# Side-chain swaps at the interface of a nanobody and an HxlR-type protein

The target is an HTH hxlR-type domain-containing protein from Amycolatopsis: MSYQKTFESAVEMLRGRWMIVVLAALSTEDQLQYREIRDRVNEGEVRPGNGDDISPLSDQSLTKTLKRAQDHGLVRLHADEGHFKPTWYELTRKGAEALRAVRPLIEWMHRYETAPNQ

The starting binder is a nanobody (VHH) of 123 residues: QVQLVESGGGLVQPGGSLRLSCAASGRRFSSIAMNWVRQPPGKGLEWVSGITHNSWDTVYADSVEGRFTIIRDNDKKMVYLQMTSLKTEDTAVYYCAKDGGFFGLLGRRFDSEGQGTQVTVSS

Computed backbone of the complex, before any changes:
């Protein structure tokens, strides 16, 4: 696989408004239930400095994001046997490594974002 | 609810080394990510390093990368920060904290309740 194709695959895997923050929420504990992921993301994103510019993570968007994360091996779904058993999600090693790989990129972008005014 | 006690700080010369310790009490320590944050004199909190619950991932701020190492021991409920090649700008009160997001990326919130430990780097 060429370097270009590998790069394109990484971008496709991690793209989307919610993928990185969902993975980040899952990195804070060993496992989280669906509602806990949603609440953790929305608690962190609801009070940035940009209030009305940030819509909360909907159940529809979370479900799509988790499906993509599972398909790429970034997240694992656990379900106990039996009726009404809770399900939960955990970050895989691949998912944790992806978050680590992205952080330098985020920090690089932050260095070029000038604080408002001087 | 969760109590965190930092120790191991002190006065050290530039280029020196220190190891900070964080003793945790409370349930679920082995299930949560842990972080070190610091507060330099007259400034706000600055994230330093984080480690996932299972040590699969360790992350460092650019300013300490290559000099500091975060380690955890879930059996003893301890987190450590091994600091080497210390600089005067590392002078701060250091706190251990639960992660409120991906090492500060989710809202930059940290749940710290310890008193911290003072590190002073001065020639």
């Amino acid at each position: 696989m060429s370097y270009q194709k590998t790069f394109e695959s990484a971008v496709e895997m991690l793209r989307g408004r919610w993928m990185i923050v969902v993975l980040a929420a899952l990195s804070t504990e060993d496992q989280l239930q669906y509602r806990e992921i949603r609440d953790r993301v929305n608690e962190g994103e609801v009070r940035p400095g940009n209030g009305d510019d940030i819509s909360p993570l909907s159940d529809q968007s979370l479900t799509k994001t988790l499906k993509r994360a599972q398909d790429h091996g970034l997240v694992r779904l656990h379900a106990d046997e039996g009726h009404f058993k809770p399900t939960w999600y955990e970050l895989t090693r691949k998912g944790a490594e992806a978050l680590r790989a992205v952080r330098p990129l985020i920090e690089w972008m932050h260095r070029y974002e000038t604080a408002p005014n001087q | 609810q969760v109590q965190l006690v930092e120790s191991g700080g002190g006065l050290v010369q530039p280029g020196g080394s220190l190891r900070l310790s964080c003793a945790a009490s409370g349930r679920r320590f082995s299930s949560i990510a842990m972080n070190w944050v610091r507060q330099p004199p007259g400034k706000g909190l600055e994230w330093v390093s984080g480690i996932t619950h299972n040590s699969w991932d360790t992350v460092y701020a650019d300013s300490v990368e290559g000099r500091f190492t975060i380690i955890r021991d879930n059996d003893k409920k301890m987190v450590y920060l091994q600091m080497t090649s210390l600089k005067t700008e590392d002078t701060a009160v250091y706190y251990c904290a639960k992660d409120g997001g991906f090492f500060g990326l989710l809202g930059r919130r940290f749940d710290s309740e310890g008193q911290g430990t003072q590190v002073t780097v001065s020639s």

The site is largely helical, and residues are numbered sequentially along each chain, without an antibody scheme. Target T28 and the acidic loop residues E29 and D30 meet the binder's first variable loop. Target T92, R93, A96 and R100 face the second, while the third covers a nonpolar surface that includes target V21, A24, A25, L99 and I106.

All complexes here are modelled, and every binding outcome is a prediction drawn from them, not a measurement. Each design is made from and compared with the best so far, called the reference.

## 1. S31R/G107K

Binder S31 hydrogen-bonds to target D30, and binder G107 grazes target G44. The predicted effect of S31R/G107K is improved engagement, and this design becomes the reference. Binder R31 keeps the backbone hydrogen bond to D30 and adds packing and a salt bridge, while K107 finds no stable partner. Charge pairing is a plausible explanation, but this design cannot separate the two swaps.

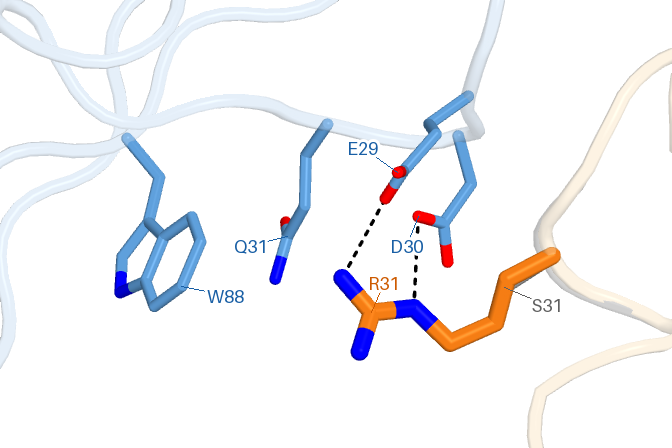
Binder S31R, with the old side chain in gray, the new in orange, and target E29, D30, Q31 and W88 in blue. Dashes in these pictures mark polar contacts in a single prediction; the description keeps to bonds found in a majority of the models.

## 2. R31S/K107I

Binder R31, paired with target D30, returns to serine, and the unpartnered K107 becomes isoleucine. In the model, this variant seems to bind less strongly than the reference. S31 still hydrogen-bonds to D30, but that salt bridge is gone, as is one between binder D62 and target R111. Either of the removed positive charges could matter.

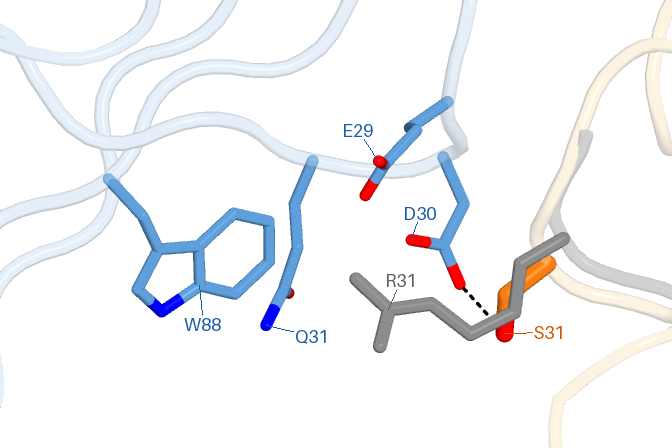
Binder R31S beside target E29, D30, Q31 and W88.

## 3. R31I/K107V

Branched nonpolar residues replace binder R31, the partner of target D30, and K107, which has no lasting contact. With R31I/K107V, the binder is expected to bind far less tightly. I31 retains the backbone bond and packing but not the salt bridge, and binder L105 leaves target I106. A hydrocarbon may be a poor neighbour for the D30 carboxylate, although the valine may share the cost.

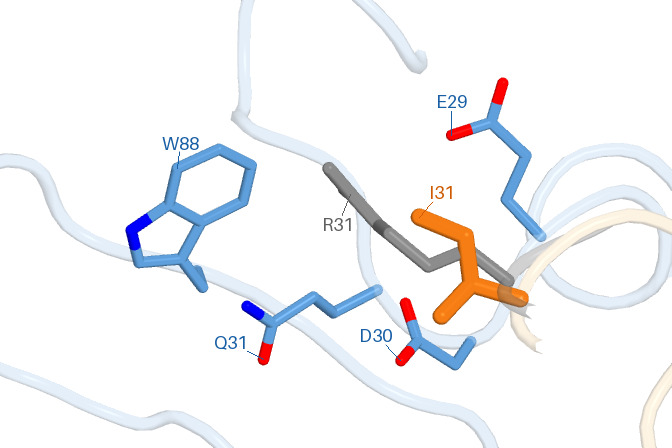
Binder R31I beside target E29, D30, Q31 and W88.

## 4. G100N/F103Y

The swaps fall on binder G100, which has no regular contact, and binder F103, whose backbone hydrogen-bonds to target R103. Once both are made, binding is expected to decrease relative to the reference. Binder N100 brushes target T28, and Y103 rests against target R103 without the hydrogen bond. Losing that bond, or the flexibility of glycine, may be responsible.

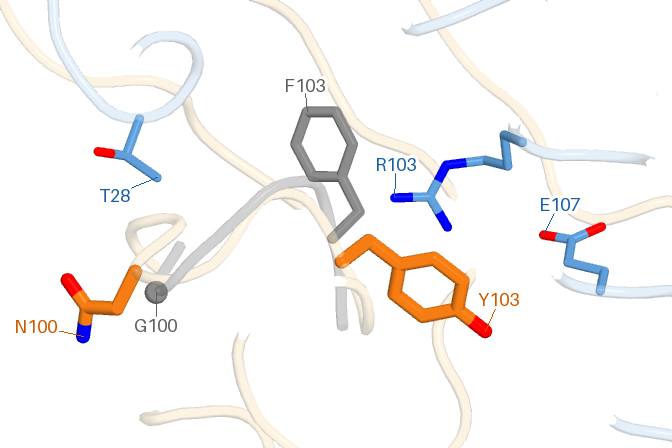
Binder G100N/F103Y with target T28, R103 and E107.

## 5. R31S

Binder R31, salt-bridged to target D30, reverts to serine while K107 stays. Predicted engagement is comparable to that of the reference, which is kept. Serine preserves the backbone bond and offers a hydrogen bond in place of the salt bridge. The bridge thus appears dispensable, pointing to binder position 107 as the main source of the changes in designs 1 and 2, although its contacts do not explain why.

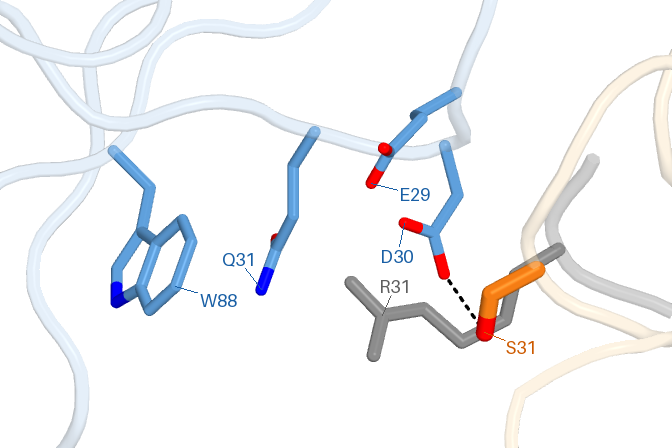
The single binder swap R31S near target E29, D30, Q31 and W88.

## 6. I32K/L106W

Lysine replaces binder I32, which lies against target E29, and tryptophan replaces binder L106, which touches target V21 and G44. The modelled variant appears to bind less strongly than the reference. K32 adds a salt bridge to E29, while W106 keeps V21 and trades G44 for target A24. The large ring may fit poorly, or the bridge may not repay the cost of stripping water from its charges.

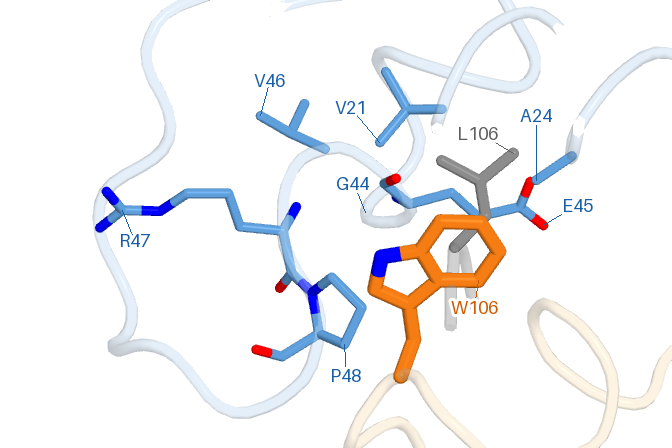
Binder L106W, with the old binder laid onto the new pose, near target V21, A24 and G44 through P48.

## 7. R31N

Asparagine replaces binder R31, which packs and pairs with target D30. With R31N, the binder is expected to bind about as tightly, and the reference stands. N31 keeps the backbone bond and packing and makes a further hydrogen bond to D30. Arginine, serine and asparagine all serve, suggesting that a polar partner for D30 is enough.

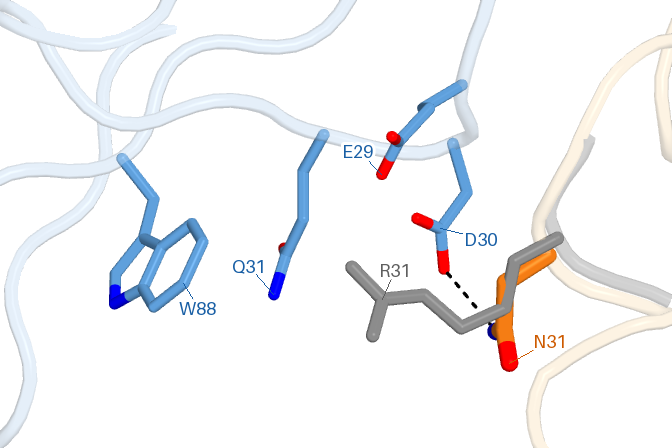
Binder R31N beside target E29, D30, Q31 and W88.

## 8. G101Q

Binder G101 has no persistent contact with the target. Once it becomes glutamine, binding is expected to fall below that of the reference. Q101 finds no partner either, and the salt bridge between binder D62 and target R111 disappears. Local contacts do not explain the result; glycine may allow a loop shape that glutamine disfavors.

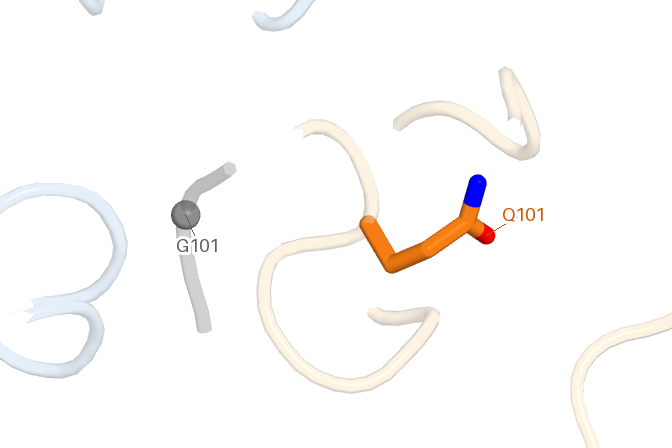
Binder G101Q, with the old binder laid onto the new pose and no target residue near enough to draw.

## 9. G100K

Lysine replaces binder G100, which lacks a steady partner. Computed engagement is comparable to that of the reference, and the swap is not kept. K100 only skims target T28 and R40, while binder R108 gains a hydrogen bond to target H110. Glycine seems unnecessary here, which casts suspicion on F103Y in design 4 without clearing asparagine.

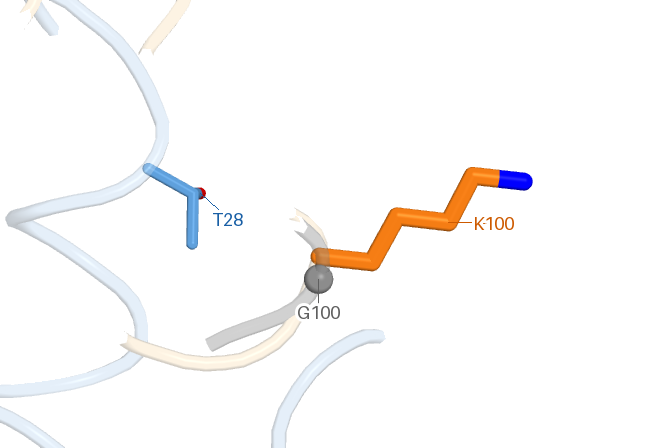
Binder G100K next to target T28.

## 10. D57M

Methionine replaces binder D57, which lies against target R100 and forms a salt bridge with it. In the model, this variant seems to bind more strongly, and it becomes the reference. M57 keeps the packing with R100 and also reaches target L99. A flexible nonpolar chain against leucine and the arginine's hydrocarbon stem is probably worth more than a charge pair that competes with water.

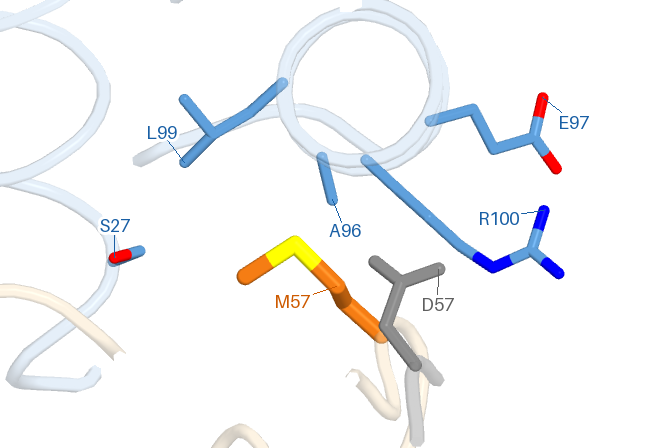
Binder D57M among target S27, A96, E97, L99 and R100.

## 11. W56Y

Binder W56 spans target T92 and R93. With tyrosine in its place, the binder is expected to bind less tightly. Y56 holds R93 but no longer reaches T92, suggesting that the broader indole ring is better at covering the start of this target helix.

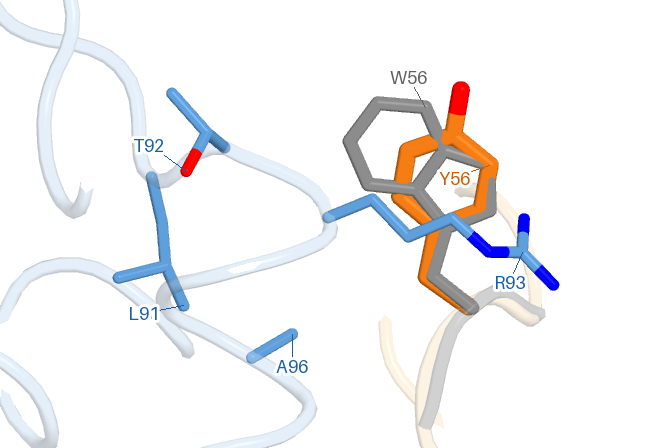
Binder W56Y with target L91, T92, R93 and A96.

## 12. R31S/K107F

Serine again replaces binder R31 at target D30, and phenylalanine replaces binder K107, which in the current reference leans on target H110. Once these swaps are combined, binding is expected to decrease. S31 remains hydrogen-bonded to D30, but F107 makes no lasting contact and binder F102 loses target V21. Since R31S alone changes little in design 5, removal of the lysine is the likelier cause.

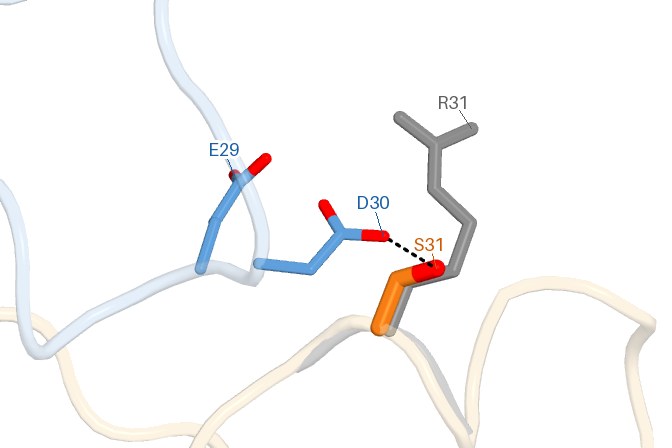
Binder R31S beside target E29 and D30.

## 13. R28Y/F102T

These swaps alter binder R28, salt-bridged to target E29, and binder F102, which sits among target V21, A24, A25 and T28. Their predicted effect is reduced engagement. Y28 has no stable partner, and T102 reaches only A24. Binder L105 and L106 pick up target L99 and V21, respectively, while binder K107 leaves target H110. Both the lost charge pair and the reduced nonpolar coverage could contribute.

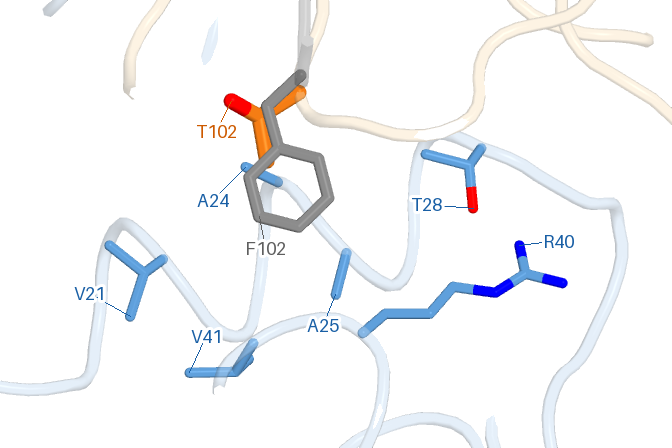
Binder F102T among target V21, A24, A25, T28, R40 and V41.

## 14. I32V/R109Q

Binder I32, resting on target E29, shortens to valine, and binder R109, without a regular contact, becomes glutamine. The modelled variant seems to bind about as strongly as the reference, which is retained. V32 still meets E29 and Q109 stays unengaged, so neither the extra carbon nor the charge appears important.

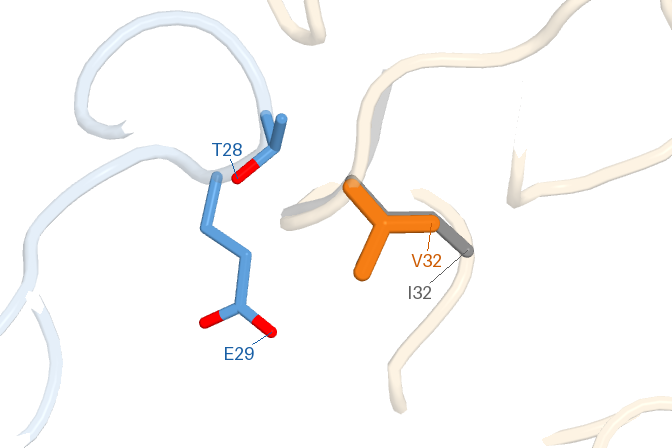
Binder I32V beside target T28 and E29.

## 15. M57W/L105D

Binder M57 contacts target L99 and R100, and binder L105 contacts target I106. With M57W/L105D, the binder is expected to bind far less tightly. W57 keeps its neighbours and adds target S27, but the pose shifts, D105 is unengaged, and binder F102 loses target V21, A25 and T28. A carboxylate facing a nonpolar surface, extra bulk at position 57, or both may displace the binder.

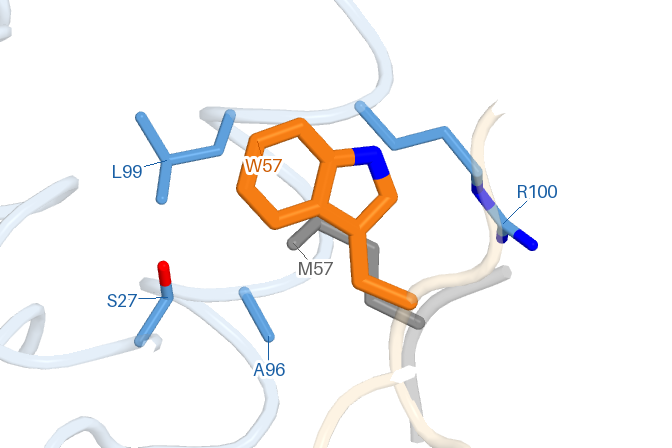
Binder M57W among target S27, A96, L99 and R100.

## 16. R108T/R109N

Binder R108 just reaches target G44, and binder R109 has no consistent partner. Once they become threonine and asparagine, binding is expected to decrease relative to the reference. T108 settles against G44, but binder F102, L106 and K107 lose target V21, G44 and H110, respectively. One or both arginines may help position the loop despite making little contact themselves.

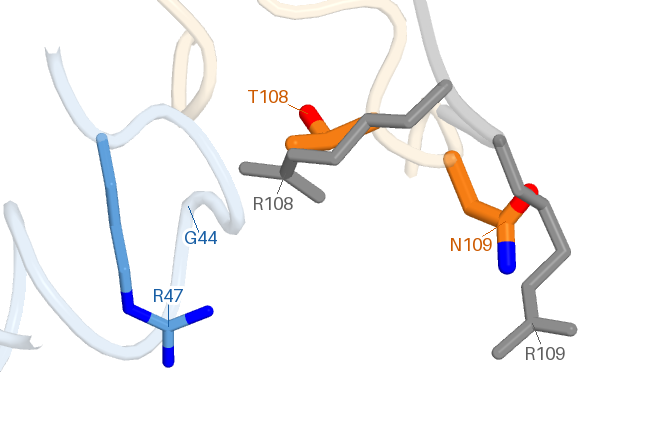
Binder R108T/R109N near target G44 and R47.

## 17. M57Y/L105F

Aromatic residues replace binder M57, against target L99 and R100, and binder L105, against target I106. The predicted effect is greatly reduced engagement. In a shifted pose, Y57 lies along target R93, A96 and E97 and hydrogen-bonds to R93 and E97, while F105 has no steady contact. Binder F102 and F103 gain target L99, but F102 loses target V21 and A24, and binder W56 loses target T92. Either new ring may fit the original arrangement poorly, at a cost the hydrogen bonds do not offset.

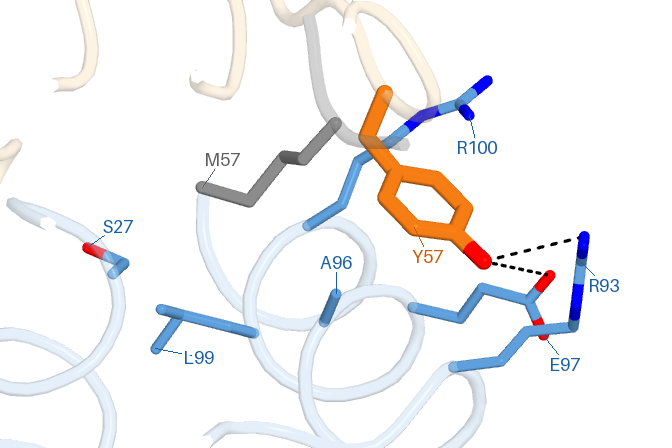
Binder M57Y among target S27, R93, A96, E97, L99 and R100.

## The final design and what the target favors

Design 10, carrying S31R/D57M/G107K, is the best overall and is predicted to bind far better than the starting nanobody.

Its sequence is: QVQLVESGGGLVQPGGSLRLSCAASGRRFSRIAMNWVRQPPGKGLEWVSGITHNSWMTVYADSVEGRFTIIRDNDKKMVYLQMTSLKTEDTAVYYCAKDGGFFGLLKRRFDSEGQGTQVTVSS

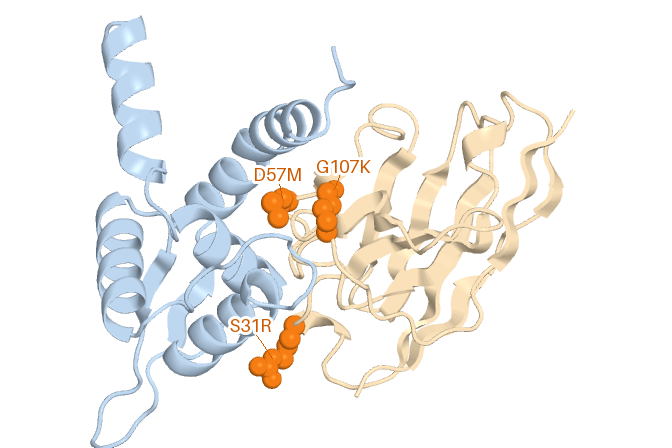
The final complex, with the target in pale blue, the binder in pale orange, and the S31R/D57M/G107K side chains as orange spheres.

At the target's acidic loop, the predictions favor a polar residue at binder position 31, whether arginine, serine or asparagine. Backbone hydrogen bonds join binder positions 31 and 33 to target D30 and T28. Beside them, target E29 meets binder R28 and a branched nonpolar residue at position 32.

Along the helices, they favor well-fitted nonpolar side chains. Single swaps support binder W56 over target T92 and R93, and binder M57 against target L99 and R100. Paired swaps suggest, less directly, keeping binder F102 on the patch around target V21 and A24, binder L105 on target I106, and binder F103 and L106 as they are. Lysine appears preferred at binder position 107, near target H110.

The predictions argue against replacing binder G101 with glutamine, making position 107 hydrophobic, or removing both R108 and R109. The largest predicted losses come from nonpolar residues at both 31 and 107, and from an aromatic residue at 57 combined with replacement of L105.